# Editing a minibinder against a Pleurocapsales response regulator receiver protein

Target sequence: MVPIKLLLIDDNQDNIILIEVALQRNTNWTVLTASNAIEGITKAEVEIPDVILLDLIMPDLDGLTVYDILKNNSFTRTIPIIFITAMVSTKVLNELEATDVAGIITKPFNTVTLASDISKMCGWNWNIFEKKNRLKTWEICEDEKKTNNFNFRIVPFLI

Starting binder: SDEDEERIFAALDELADEMVKAGGDPEENARRLRSVIDLVNGMRQLGLATDLIIEVIDIHIRAVREGRDWEEAGREAREVIRERAQ

This is the structural model for those sequences.
């Protein structure tokens, strides 16, 4: 059985390592990465992945522009595209819903369910057992405008 | 475990304290700390070992303490994660 080939296009190096580890621990998928839009478009044309995970915010081209380029290319237009975004405003979501994307994953994403979420969005048959894992997390609560020092409150919460 | 979470919290507090001691731009320090917290939260979700998470935080602490390049510290941390996340 040939493993799924996934291409991740995201300029955030921390996101890249977390997604690589998440998929490597839970699947036999081949994970290709691109840290900018131009590299991503090139790899999509050469590698013909089974799915593309695409970030909206990148320094060279935004993700909607990359989406349009891929959909207008005869080699890549049939590849399912899933957006990954921190942008959750109603306007942005409506723009994304107007595209012919396979799905949308919002950041922060659930690394435990990532592979099954992708499979469902692509209509694939997925057999990996998922474990529910409730963890405390930490977030920064920024007080009013700060002076020369920053104010942080690190609080636990459930994911 | 609760003990592991307290160790991670203490390490993040130490990073924040070192940033305050070193000075610098408070907005940049806040962005940097937030980035490390986001990375740590992802590592926790993946079930990565607490000692690995602490090592990643310690790499950033040393960078602040020694005035080393922040982007290089991030690269070092990610190499450690890639190596040890087996």
């Amino acid at each position: 059985m040939v493993p799924i080939k996934l291409l991740l296009i995201d300029d955030n190096q921390d996101n890249i390592i977390l997604i690589e580890v998440a998929l490597q621990r839970n699947t036999n998928w081949t994970v290709l990465t691109a840290s900018n839009a131009i590299e991503g478009i090139t790899k999509a044309e050469v590698e013909i992945p089974d799915v593309i995970l695409l970030d909206l915010i990148m320094p060279d081209l935004d993700g909607l522009t990359v989406y349009d380029i891929l959909k207008n290319n005869s080699f890549t237009r049939t590849i399912p595209i899933i957006f990954i975004t921190a942008m959750v405003s109603t306007k942005v979501l409506n723009e994304l819903e107007a595209t012919d994307v396979a799905g949308i994953i919002t950041k922060p994403f659930n690394t435990v369910t990532l592979a099954s979420d992708i499979s469902k969005m692509c209509g694939w048959n997925w057999n990996i057992f998922e474990k529910k894992n409730r963890l405390k997390t930490w977030e920064i609560c920024e007080d009013e405008k700060k002076t020369n020092n920053f104010n942080f409150r690190i609080v636990p919460f459930l994911i | 475990s609760d003990e592991d979470e307290e160790r991670i919290f203490a390490a993040l507090d130490e990073l924040a304290d070192e940033m305050v001691k070193a000075g610098g731009d408070p907005e940049e320090n806040a962005r940097r700390l937030r980035s490390v917290i986001d990375l740590v939260n992802g590592m926790r979700q993946l079930g990565l070992a607490t000692d690995l998470i602490i090592e990643v935080i310690d790499i950033h602490i040393r960078a602040v303490r020694e005035g080393r390049d922040w982007e290089e510290a991030g690269r070092e941390a990610r190499e450690v994660i890639r190596e040890r996340a087996q």

Every structure here is predicted, and every outcome is computed from those models rather than measured.

## Helix 1, the following loop and helix 2

What happens when the binder's helix 1 takes the charge reversal E5→K?

The edit is computed to be unfavorable, so the starting design remains the incumbent, the best so far. E5 lies against target K136 and W138, whereas K5 only grazes target F150. The binder shifts, and its I8 and R44 trade W138 for F150. Repulsion between the new lysine and target K136 is a plausible cause.

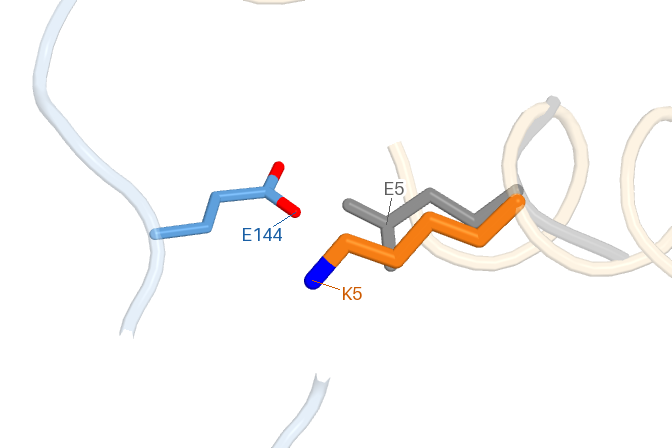
E5→K near target E144 in superimposed designs, with the old side chain gray, the new one orange and the target blue. In every panel, a dashed line is a polar contact in that particular model; the discussion ignores those that don't recur across predictions.

How does G24→P fare in the loop after the binder's helix 1?

It comes out neutral, and the incumbent stays. G24 only brushes target N148, and P24 has no lasting contact. Proline restricts the backbone, but there seems to be little interaction here to lose.

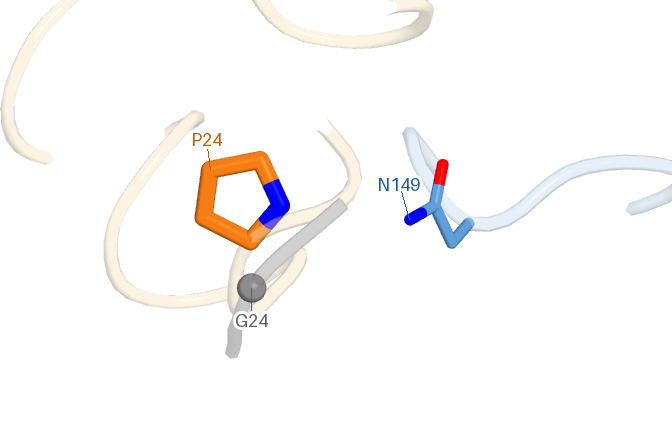
G24→P beside target N149.

What does M43→K do in the binder's helix 2?

It is computed to be strongly unfavorable and is dropped. M43 makes only a glancing contact with target L18, yet with lysine the binder cannot be placed reliably. A charge next to that nonpolar side chain may be costly, or the binder's own packing may suffer.

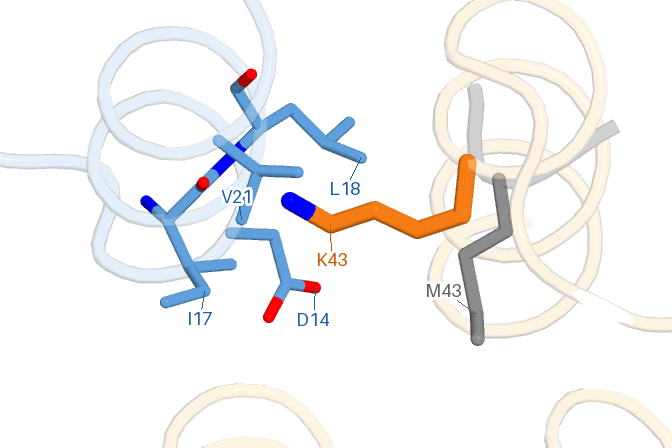
M43→K overlaid near target D14, I17, L18 and V21.

Back in helix 1, what follows from F9→L?

The prediction is about level, and F9 stays. Its ring rests on target W138 and I154, while leucine reaches only I154. Binder E5 also loses target W138, and binder Q45 loses target L135. An aromatic ring appears dispensable at position 9.

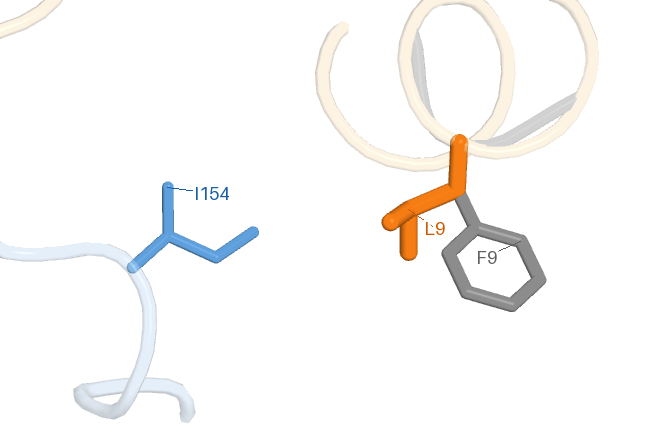
F9→L beside target I154.

## Along helices 2 and 4 and their neighbors

What is the joint effect of P26→K, R78→L and A85→M?

Together they are computed to be strongly unfavorable, and none is kept. In the incumbent, P26 meets target N148 and N149. Binder R78 lies along target Q13 and I17 and forms a salt bridge with D14, while binder A85 touches target V21 and hydrogen bonds through its backbone to R25. The variant has no dependable binding geometry. Removing the arginine's charge could matter, but this round cannot separate the edits.

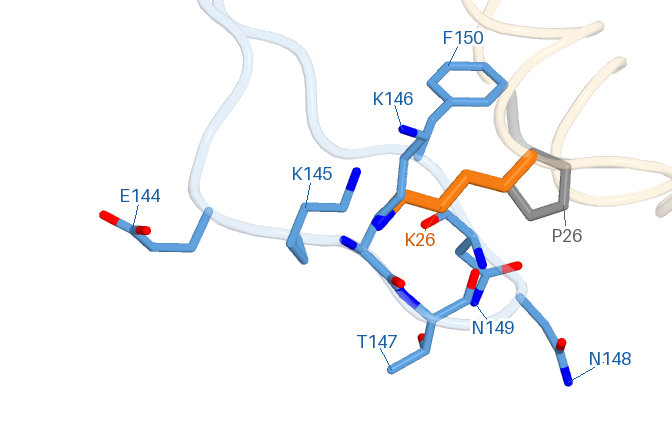
P26→K overlaid near the target stretch from E144 to F150.

How do F9→S, S35→R and H60→K fare together?

This set is computed to be favorable and gives a new incumbent. Binder S9 replaces nonpolar contact with target W138 and I154 by a hydrogen bond to W138. Where S35 hydrogen bonds to target D14, the longer, positive R35 makes a salt bridge and also hydrogen bonds to target N12. Neither H60 nor K60, in binder helix 3, has a steady partner. Elsewhere, binder L12 gains target F152, and binder V20 and G24 gain target N148. Pairing a positive charge with D14 makes chemical sense, though no single edit can take the credit.

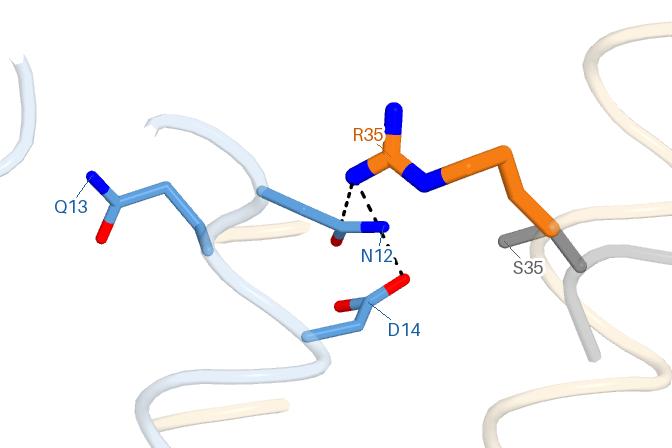
S35→R with target N12, Q13 and D14.

What comes of L46→R in the binder's helix 2?

The result is computed to be strongly unfavorable, so leucine stays. L46 nestles among target L18, V21, A22 and T111, and the arginine variant finds no reliable placement. This largely nonpolar patch probably cannot compensate a charged group for the water it must shed.

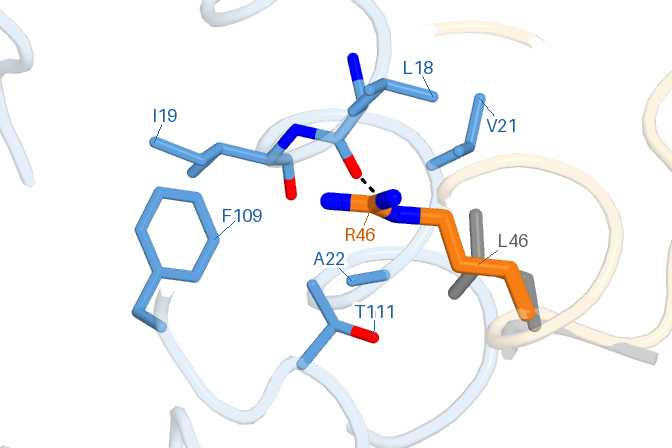
L46→R among target L18, I19, V21, A22, F109 and T111.

What if the binder takes R34→H, R35→K and R78→L at once?

The combination is computed to be strongly unfavorable and is discarded. R34 touches target I140 and pairs with E142, while H34 does neither. K35 only skims target N12 and D14, which R35 bonds to. L78 stays against target Q13, D14 and I17 but cannot form the salt bridge to D14. The binder shifts, and its helix 1 loses contacts with target K136 and W138. The combined loss of charge pairs is a likely explanation, with each edit's share unknown.

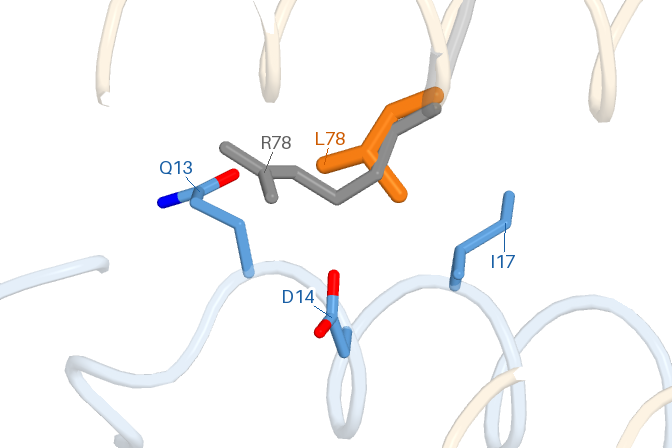
R78→L overlaid near target Q13, D14 and I17.

Where do S9→V, N41→Y and R82→M leave the design?

They are computed to be unfavorable, and the incumbent stands. Binder V9 touches target W138 and I154 but lacks serine's hydrogen bond. Binder Y41 spreads over target L135, T137, F157 and I159, giving up N41's hydrogen bond to the W138 backbone. Binder M82 keeps target I17 but loses the salt bridge to E20. Other contacts both come and go. Each edit sacrifices a polar interaction, which suggests that the added nonpolar contact does not repay their combined loss.

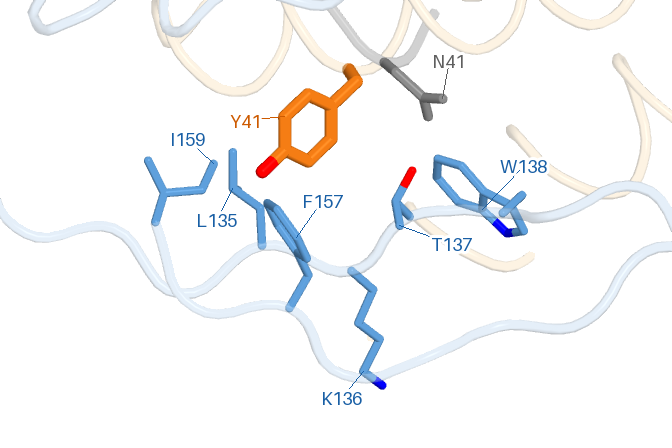
N41→Y with target L135, K136, T137, W138, F157 and I159.

## Around target F152 and Q13

What is the effect of L12→A in the binder's helix 1?

It is computed to be neutral and is not adopted. L12 sits against target W138 and F152, and alanine reaches neither. The binder also shifts, parting its E5 from target K136 and its I8 from W138. The contacts do not explain why these losses cost so little.

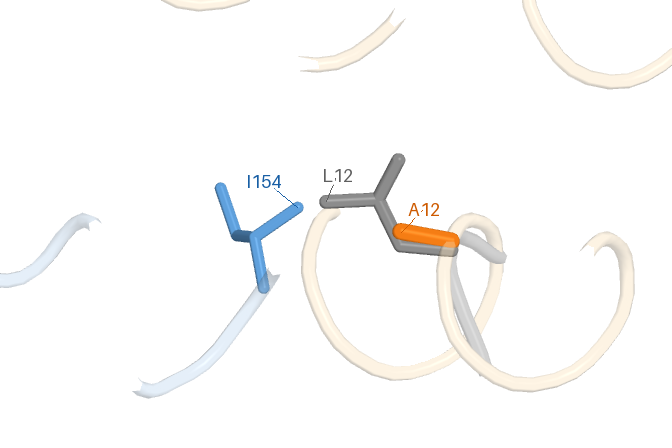
L12→A overlaid near target I154.

And G74→A, in the binder's helix 4?

This edit is computed to be favorable and joins the incumbent. Glycine has no steady contact, whereas alanine's methyl group meets target Q13. Binder R75 now touches Q13 too, and R78 switches from resting against it to hydrogen bonding with it. Binder K60 gains a salt bridge to target D14 as R35 loses its bonds to N12 and D14. Alanine may help both by filling a small gap and by steadying the helix.

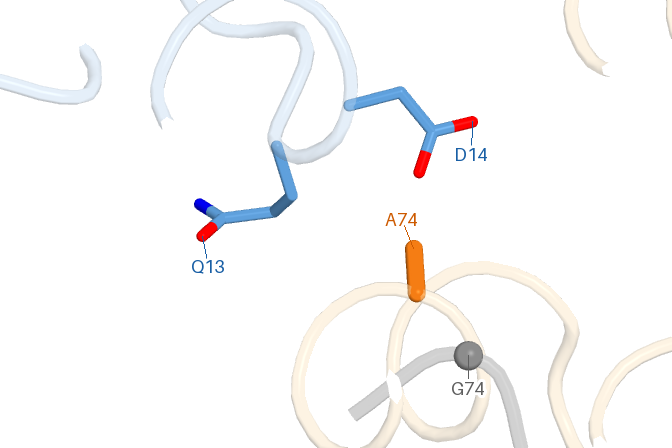
G74→A with target Q13 and D14.

What does lengthening a helix 1 side chain with D13→E do?

The predicted outcome is essentially unchanged, so the binder keeps D13. Glutamate turns a marginal contact with target F152 into a fuller one at the same charge, apparently too small a difference to matter.

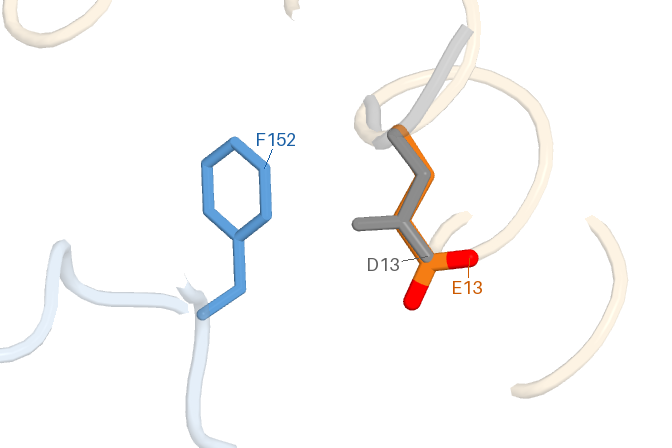
D13→E beside target F152.

## Helix 2 and the loop beyond it

How does G42→T fare in the binder's helix 2?

It is computed to be strongly unfavorable, and glycine stays. The G42 backbone hydrogen bonds to target T111, and with threonine no trustworthy complex emerges. The helix probably approaches too closely here to fit a branched side chain.

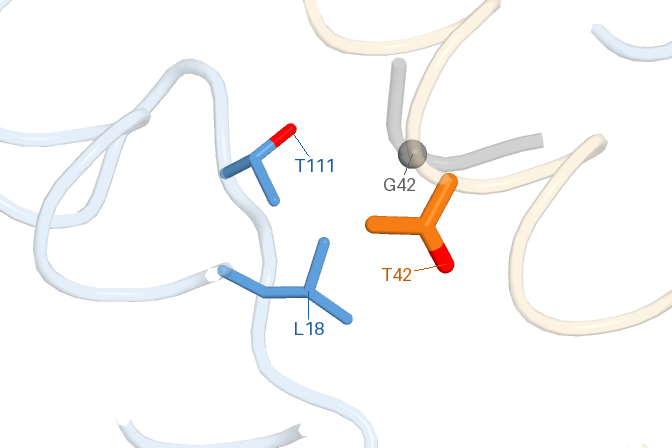
G42→T with target L18 and T111.

What happens when A49→D adds a charge to the next binder loop?

The round is computed to be neutral, leaving A49 in place. Neither residue holds a contact with the target, so the charge presumably sits in water.

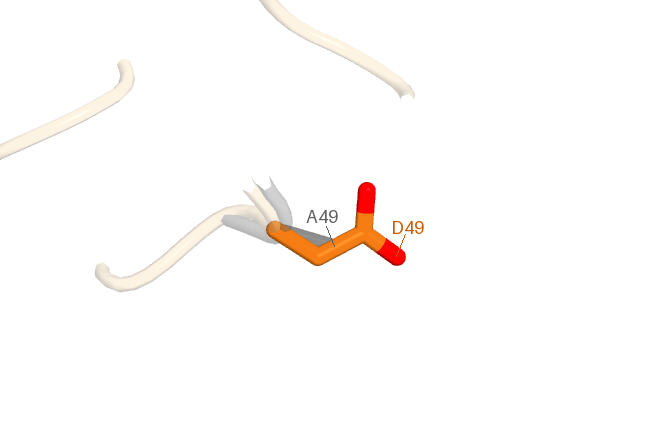
A49→D, with no target residue near enough to draw.

What happens when D38→I removes a charge from helix 2?

The change is computed to be unfavorable and is set aside. Both side chains lie against target P108, so isoleucine gains no new partner, while neighboring binder I37 loses target E139 and I140. The branched side chain may disturb the fit of this helical turn.

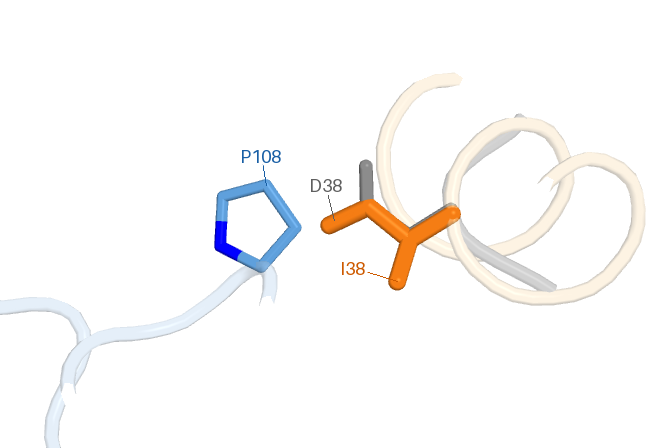
D38→I beside target P108.

## Helices 4 and 2

What follows from W70→F in the binder's helix 4?

The edit is computed to be favorable and is carried forward. Neither ring has a steady target contact. Binder R35 regains its hydrogen bond to target N12 and its salt bridge with D14, although binder I37 loses target E139 and binder R34 comes near the like charge of target K145. The benefit is presumably indirect, perhaps through altered packing within the binder.

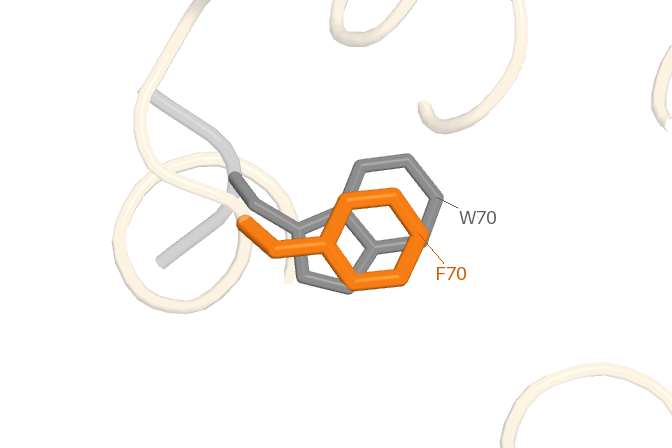
W70→F, with no target residue near enough to draw.

How does the design respond to L33→I, I37→R and R78→Y?

The trio is computed to be strongly unfavorable, and the incumbent holds. Between them, binder L33 and I37 cover target W138, I140, F150 and F152, and neither replacement keeps a steady contact. Binder Y78 still lies along target I16 and I17, but it replaces the E20 salt bridge with a hydrogen bond and loses the bonds to target Q13 and T33. The binder shifts, and helix 1 loses contacts too. Arginine seems ill suited to the aromatic patch, though its effect is not isolated.

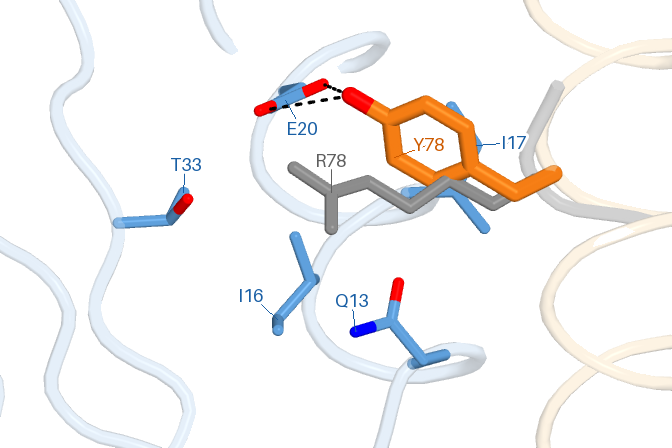
R78→Y with target Q13, I16, I17, E20 and T33.

## The whole interface

The best design carries F9→S, S35→R, H60→K, W70→F and G74→A. It is computed to be far more favorable than the start, with a confidently predicted interface.

Final binder: SDEDEERISAALDELADEMVKAGGDPEENARRLRRVIDLVNGMRQLGLATDLIIEVIDIKIRAVREGRDFEEAAREAREVIRERAQ

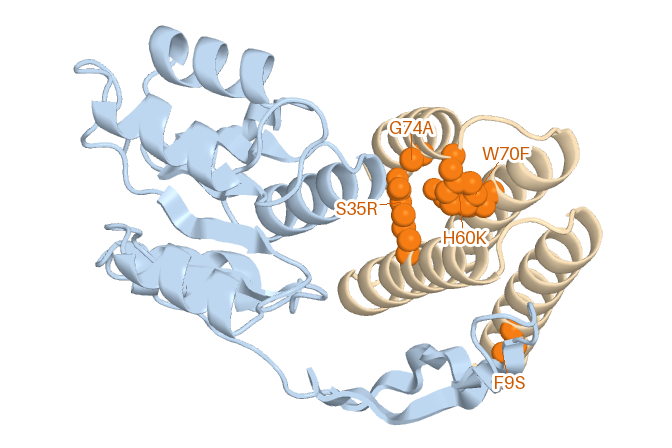
The final complex, with the target pale blue, the binder pale orange and the side chains that differ from the start as orange spheres.

The predictions favor a binder that covers two target surfaces. On the strands bearing target W138, I140, F150 and F152, they favor nonpolar side chains such as binder L33 and I37, bordered by hydrogen bonds from S9 and N41 to target W138. On the helical surface, they favor positive binder residues, with R35 and K60 facing target D14 and R78 and R82 facing target E20. Support for these positions comes from contacts and combined edits, so their individual weights are uncertain.

Single edits give clearer guidance. The models prefer leucine at binder position 46 against target V21 and A22, methionine at 43, glycine at 42 beside target T111, and acidic residues at 5 and 38. They also prefer alanine at 74 against target Q13 and phenylalanine at 70, while positions 12, 13, 24 and 49 tolerate the edits tried. They disfavor positive charge at 5, 43 or 46, added bulk at 42, isoleucine at 38, and combinations that give up salt bridges and hydrogen bonds for nonpolar contact.